The target was an ester cyclase from Dyadobacter, possibly a single domain of it.

Target sequence: MENLNQQCAVGFIEDIWNMGRFEKLSNYLHADFRDHSLPKFCQNRFGLILYLKAVKKELRHHTSIEELTCEGELVVIRFSLLSSRRDSQQDEKSVVRGYRYLRMRENKIIDHWEMIQSIKPCAPSDASLALAS

Starting nanobody (VHH) binder, numbered sequentially along the chain: EVQLVESGGGLVQTGDSLRLSCAASGSTFFIQIWAWFRQAPGKQRELVARVRTDGTTSYADFAKVRFTISRDTAKQTVYLQMSSLRPEDTAVYYCAVRYLLLAYWGQGTQVTVSS

In silico complex, binder last:
Amino acid sequence: MENLNQQCAVGFIEDIWNMGRFEKLSNYLHADFRDHSLPKFCQNRFGLILYLKAVKKELRHHTSIEELTCEGELVVIRFSLLSSRRDSQQDEKSVVRGYRYLRMRENKIIDHWEMIQSIKPCAPSDASLALAS
Amino acid sequence: EVQLVESGGGLVQTGDSLRLSCAASGSTFFIQIWAWFRQAPGKQRELVARVRTDGTTSYADFAKVRFTISRDTAKQTVYLQMSSLRPEDTAVYYCAVRYLLLAYWGQGTQVTVSS
């Protein structure tokens, strides 16, 4: 039996982050949504779209869900994100690892916190942990 | 794209203070972490201090008492105030940011502390 909060969290990663289907955003995000990892005054649903458009302009990227824990109103995703620069003539890839913490309401995401654990390779590679969240 | 330019390094004496500056230009709105690193000859680059969007700072143990990171959001500039400098603080100091899941680095500025 699948959890509706889990289905919403997975759909958010697949449709929004991976596929950029921003017309589906209201299927996943509550009207009062806040992304606490974004700049002040840019934390609502529109602010997330601006952020993701900036990311997609700079990077080709794909997020894999490595683990998902769903307990009550909280969904925690452990993820890896494979990326490469769009303007690079070399196909150099990096992996971002971290966690997304999602508070759910009415089976939609109302709060998001992003914790970046590492970015590898990070040039210089020894700075990966320090530029994490 | 983000570009970073460090300044303020130089030759100073033990006990002196020095303030490093790093100006960020280009697309700076989504910078989420500003940081200072240093690299002494023959050693690995190490974190000195960082500050996040919410103002939260953290410091390496050697820096907690003597160094202060701060940011001027209007100028898109981060500072490292270094006090009570010692010869072991001699290193190239690098500014770094995290922007859109990417790490960007400045060219580095040399700090040399003589006895």

All structures and binding outcomes here were computed, and none was measured.

## Round 1: Tyr104 to Phe

The variant with CDR3 Tyr104 changed to Phe was predicted to bind far less strongly. The tyrosine had only grazed target Glu58 and Arg85, yet without its hydroxyl no reliable complex emerged. A polar tip may have suited those charged neighbours, though such faint contacts hardly explained the size of the loss. Tyr104 stayed.

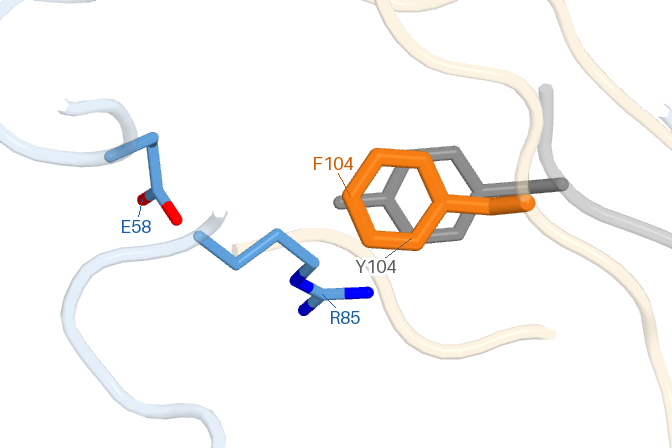
Tyr104 to Phe near target Glu58 and Arg85, with the old side chain gray, the new one orange and target residues blue. The close-ups each come from a single predicted structure, whose polar contacts are dashed; only those that persist from model to model count as bonds in the text.

## Round 2: Arg98 to Tyr and Ala103 to Tyr

Together, these CDR3 substitutions boosted predicted binding. Arg98 had hydrogen-bonded to target Ser133; Tyr98 bonded to target Glu114 instead, while still resting against Ile116 and Ile119. Ala103 had only brushed target Cys122 and Leu131, whereas Tyr103 lay against Ile119.

The binder also shifted: its Gln32 gained a hydrogen bond to target Tyr51 and its Leu101 reached target Trp17 and Val55, while CDR1 lost contacts with target Pro39 and Leu131. Aromatic rings plausibly suited the two isoleucines, but neither substitution could be credited alone. Both were carried forward.

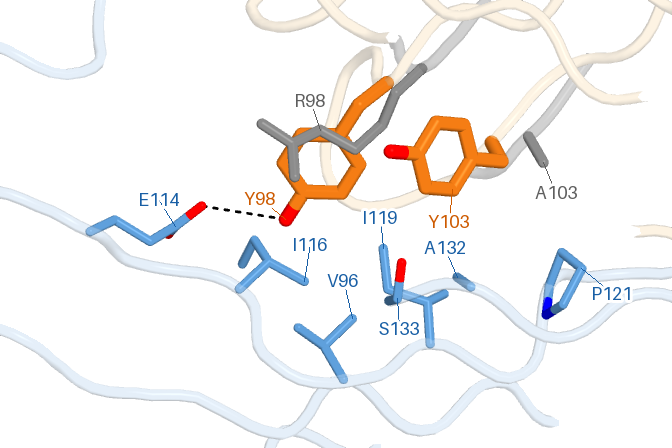
Arg98 to Tyr and Ala103 to Tyr beside target Glu114, Ile116, Ile119 and Ser133.

## Round 3: Thr53 to Phe

Versus the best design so far, the Thr53 to Phe variant was probably a much weaker binder. In CDR2, threonine had touched target Pro39, and the ring extended this to Ser37 and Leu38. Despite some gains elsewhere, binder Phe30, Tyr98 and Leu101 lost contact with target Leu50, Ile119 and Leu59, respectively. The bulk may have unsettled the wider hydrophobic fit. Thr53 stayed.

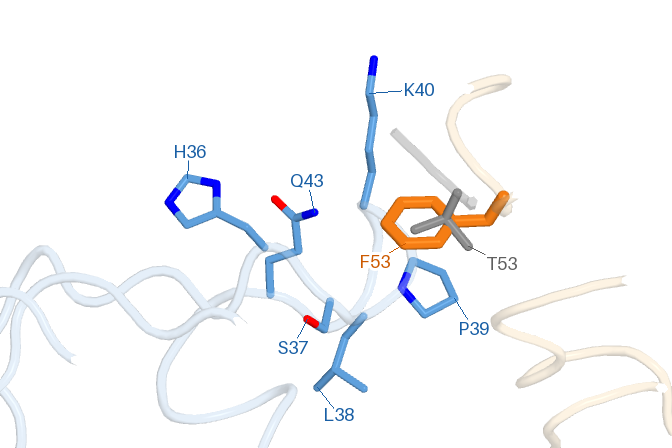
Thr53 to Phe against target Ser37, Leu38 and Pro39.

## Round 4: Phe29 to Asp

With Phe29 changed to Asp in CDR1, modelled binding was enhanced. Both side chains lay against target Phe41, and neighbouring binder Phe30 now touched it too, although binder Tyr98 lost target Ile119 and binder Leu101 lost target Leu59. Aspartate formed no salt bridge, so its smaller size may simply have let Phe30 settle closer. Asp29 was carried forward.

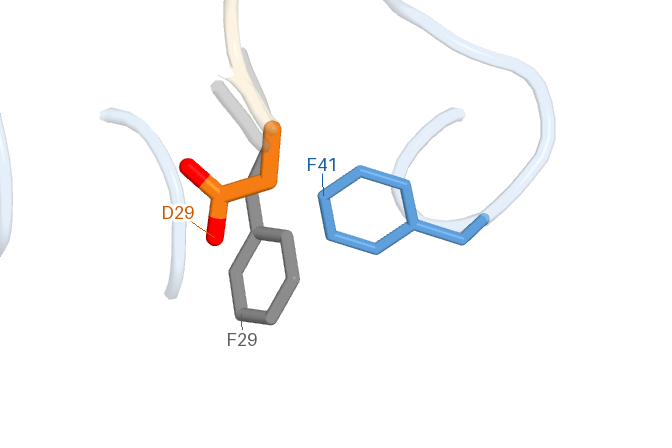
Phe29 to Asp next to target Phe41.

## Round 5: Thr53 to Phe

In the binder now carrying Asp29, Thr53 to Phe reduced predicted binding. The ring again spread from target Pro39 onto Ser37 and Leu38. Binder Arg52 gained a hydrogen bond to the backbone of target His36, and binder Leu100 reached target Glu58. No contacts were lost this time, so they did not explain the decline. Thr53 was retained.

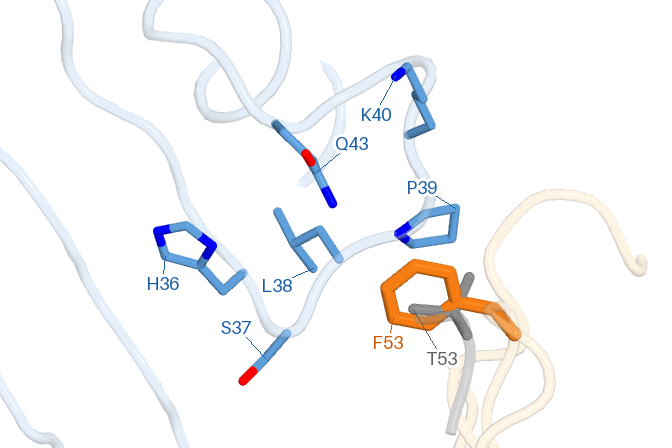
Thr53 to Phe beside the target stretch from His36 to Lys40.

## Round 6: Thr57 to Ala and Leu102 to Val

Compared with the best design so far, this pair was predicted to roughly preserve affinity. CDR2 position 57 made no lasting target contact as either residue. In CDR3, Leu102 had touched target Leu59 and Arg85, and the shorter valine kept only Leu59. Binder Arg50 gained a hydrogen bond to the backbone of target Ile116. The exchange seemed about even, and neither substitution was kept.

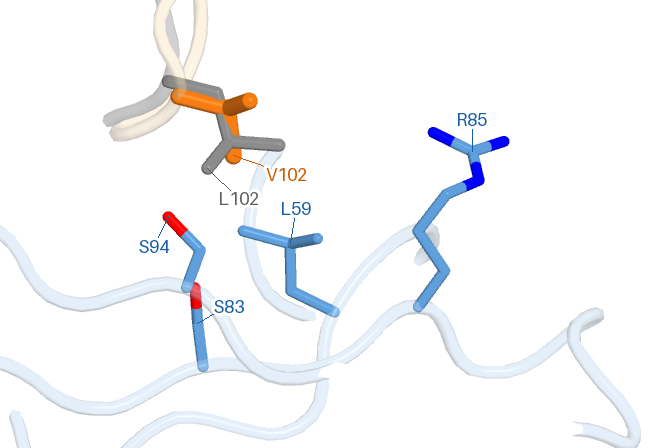
Leu102 to Val near target Leu59 and Arg85.

## Round 7: Phe30 to Ile

The Phe30 to Ile variant probably bound far less strongly. This CDR1 ring had lain against target Phe41, Cys42, Leu50, Tyr51 and Ala54, and with isoleucine the binder could not be placed with confidence. Hydrophobicity alone seemed insufficient: a shorter, branched side chain presumably could not cover the patch as a flat ring did. Phe30 stayed.

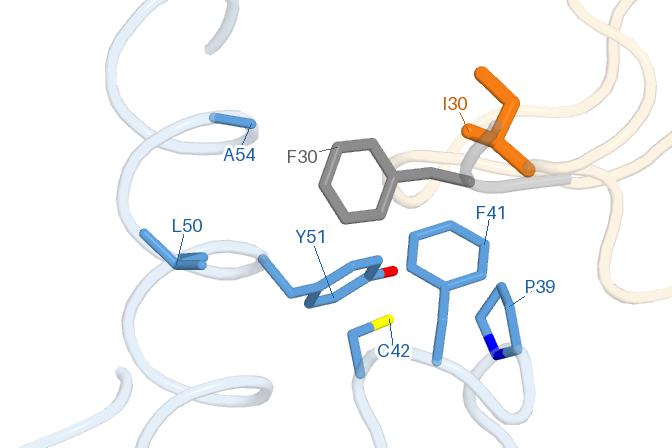
Phe30 to Ile among target Phe41, Cys42, Leu50, Tyr51 and Ala54.

## Round 8: Tyr103 to Met

Changing Tyr103 to Met in CDR3 boosted computed binding. Methionine kept the tyrosine's contact with target Ile119 and added Leu131. Binder Tyr98 also regained target Ile119, and binder Leu101 regained target Leu59. A flexible nonpolar chain probably fitted against these aliphatic residues better than a rigid ring. Met103 was carried forward.

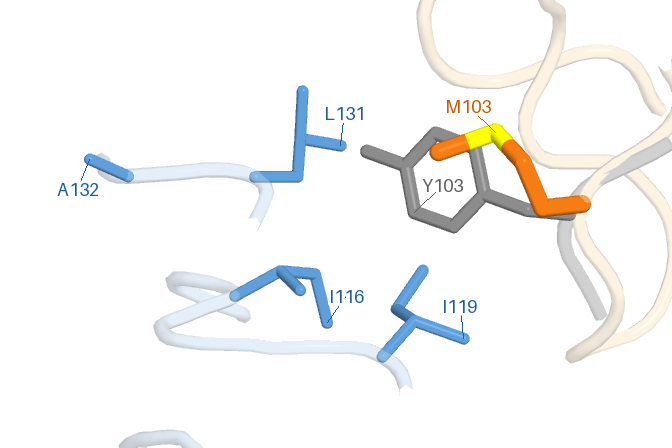
Tyr103 to Met beside target Ile119 and Leu131.

## Round 9: Phe30 to Glu

Against the best design so far, the Phe30 to Glu variant was predicted to be a far weaker binder. No dependable binding arrangement was found. Glutamate removed the ring from the largely nonpolar patch around target Phe41, Leu50 and Tyr51, and burying a charge there would probably have added a further cost. Phe30 was retained.

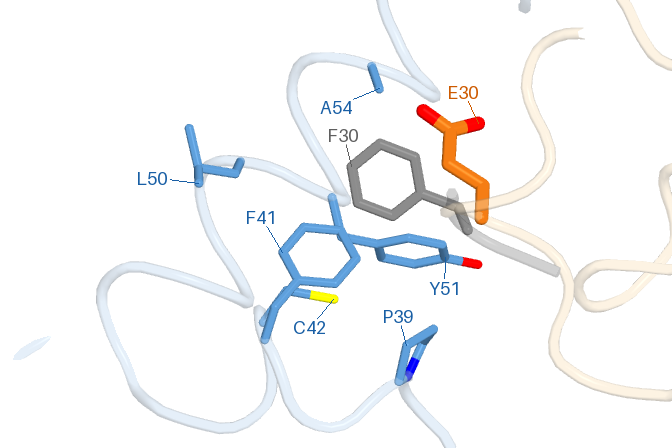
Phe30 to Glu, overlaid on the earlier design's pose, near target Phe41, Leu50 and Tyr51.

## Round 10: Gln32 to Lys and Tyr98 to Arg

With both substitutions applied, binding was predicted to be reduced. In CDR1, Gln32 had hydrogen-bonded to target Tyr51 and the Ser37 backbone. Lysine lost both bonds, touched target Leu38 and Tyr51, and formed a salt bridge with target Glu114. In CDR3, Arg98 also bridged to Glu114, replacing the tyrosine's hydrogen bond, and kept target Ile116 but lost Ile119.

Binder Leu100 and Leu101 picked up contacts as well. Even so, two positive charges sharing one glutamate apparently did not repay the lost bonds and packing. Their separate effects remained unknown, and neither was kept.

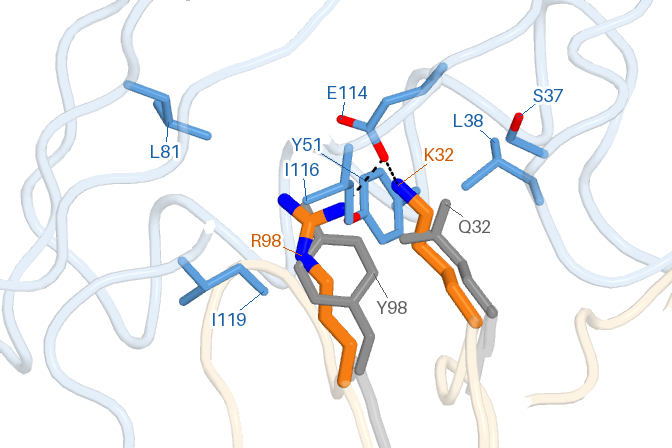
Gln32 to Lys and Tyr98 to Arg around target Ser37, Tyr51, Glu114 and Ile119.

## Round 11: Tyr99 to Arg

In this binder, Tyr99 to Arg scarcely altered predicted binding. The CDR3 tyrosine had made no consistent target contact, while arginine formed a salt bridge with target Glu58. However, hydrogen bonds from binder Gln32 to target Tyr51 and from binder Tyr104 to target Arg85 disappeared, perhaps cancelling the gain. Tyr99 stayed.

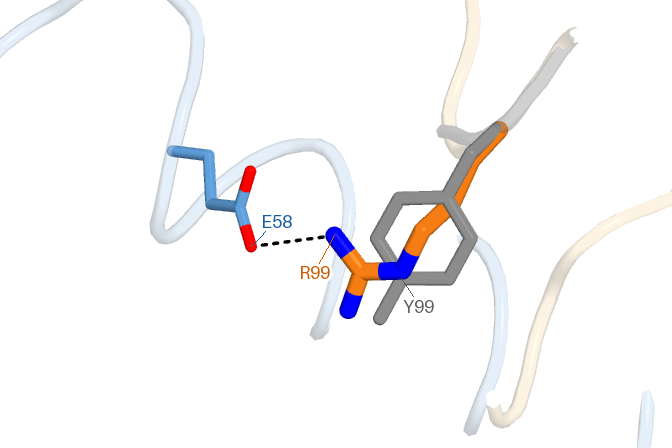
Tyr99 to Arg near target Glu58.

## Round 12: Asp29 to Tyr and Phe30 to Met

Relative to the best design so far, these CDR1 substitutions were predicted to reduce affinity. Tyr29 touched target Phe41 just as aspartate had. Met30 kept target Leu50 and Tyr51 but gave up Phe41, Cys42 and Ala54, while binder Gln32 added packing against target Tyr51. Thinner coverage at position 30 was a plausible cause, though restoring a ring at 29 could also have hurt. Neither was kept.

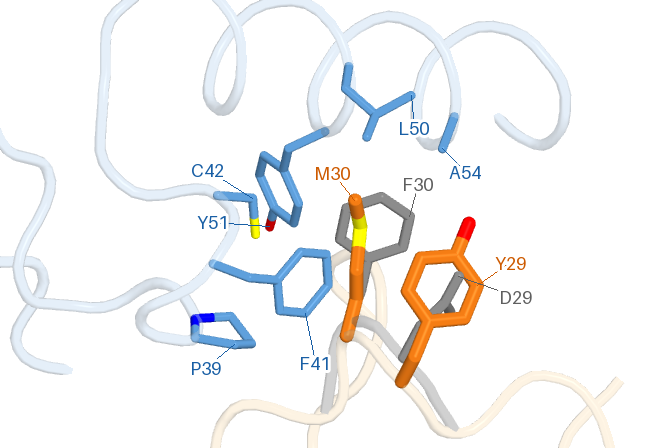
Asp29 to Tyr and Phe30 to Met near target Phe41, Cys42, Leu50, Tyr51 and Ala54.

## Round 13: Ala96 to Arg

The Ala96 to Arg variant probably bound about as strongly as the best design so far. At the base of CDR3, neither side chain engaged the target consistently, which may explain the tolerance. The binder moved, and its framework Phe37 lost contact with target Leu129. Ala96 stayed.

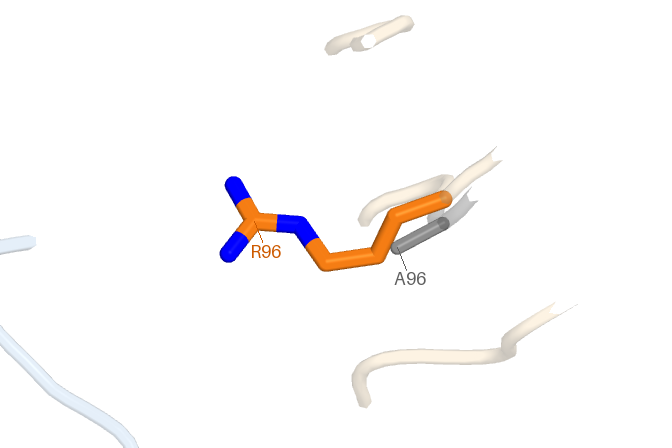
Ala96 to Arg, with no target residue close enough to be drawn.

## Round 14: Leu102 to Val

On its own, Leu102 to Val left modelled binding essentially as it was. Both CDR3 side chains touched target Leu59, so the shorter one apparently sufficed. The hydrogen bond from binder Tyr98 to target Glu114 vanished without evident cost. Leu102 was retained.

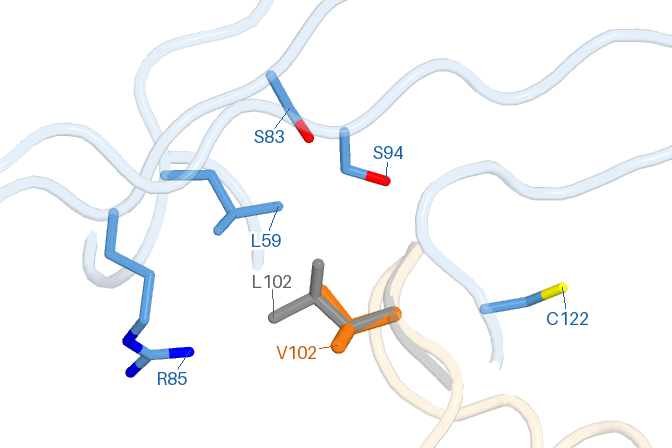
Leu102 to Val beside target Leu59.

## Round 15: Phe30 to Trp and Leu100 to Ile

Versus the best design so far, this variant was probably a much weaker binder, and it yielded no trustworthy complex. CDR1 Phe30 and CDR3 Leu100 had shared target Tyr51 and Ala54, with Leu100 also touching Val55. A larger ring or a branch nearer the backbone could have spoiled this fit, but the two effects were not separated. Neither was kept.

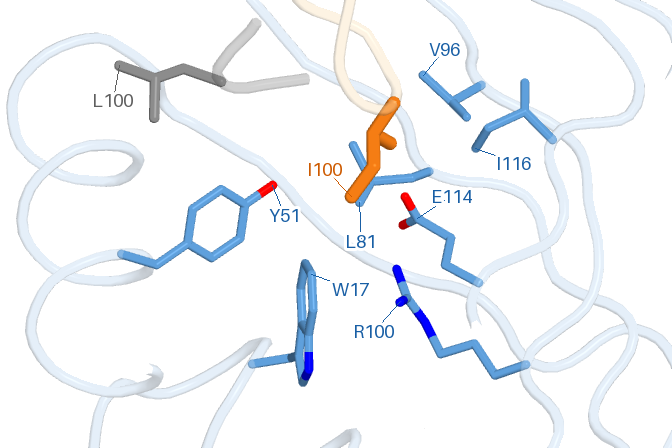
Leu100 to Ile, overlaid on the earlier design's pose, near target Trp17, Tyr51 and Leu81.

## The final design and what the predictions favored

The best design came from round 8 and carried Phe29 to Asp, Arg98 to Tyr and Ala103 to Met. Its interface was confidently modelled, and it was predicted to bind far more strongly than the starting nanobody.

Final sequence: EVQLVESGGGLVQTGDSLRLSCAASGSTDFIQIWAWFRQAPGKQRELVARVRTDGTTSYADFAKVRFTISRDTAKQTVYLQMSSLRPEDTAVYYCAVYYLLLMYWGQGTQVTVSS

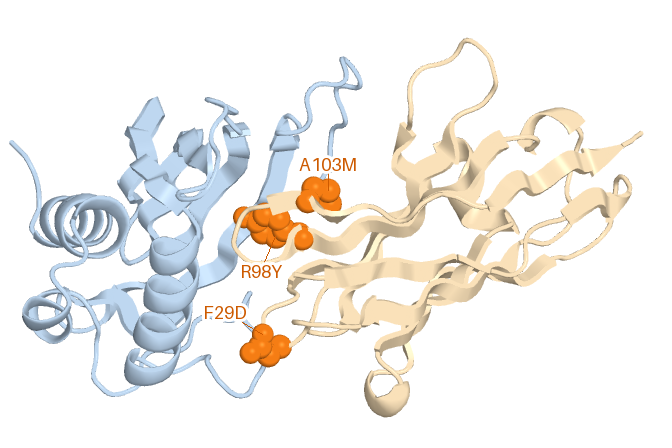
The final complex, with the target pale blue, the binder pale orange and side chains differing from the start as orange spheres.

The predictions favored a closely fitted hydrophobic centre. Binder Phe30 covered target Phe41, Cys42, Leu50, Tyr51 and Ala54, and every variant replacing it fared worse. Beside it, binder Leu100 and Leu101 covered target Trp17, Tyr51, Ala54, Val55, Leu59 and Leu81. Binder Tyr98 lay against target Ile116 and Ile119, and flexible, nonpolar Met103 reached target Ile119 and Leu131. Framework Phe37, Arg45 and Leu47 held the target's tail at Leu129 and Leu131.

Around that centre, the predictions favored small Asp over Phe at binder position 29, Thr at 53, and neutral hydrogen-bonding side chains: Gln32 toward target Ser37 and Tyr51, and Tyr104 toward target Arg85. Binder positions 57, 96, 99 and 102 tolerated the changes tried. The changes to avoid were replacing Phe30, putting a bulky ring at 53 and removing the Tyr104 hydroxyl, while new salt bridges that came at the expense of existing hydrogen bonds brought no predicted gain.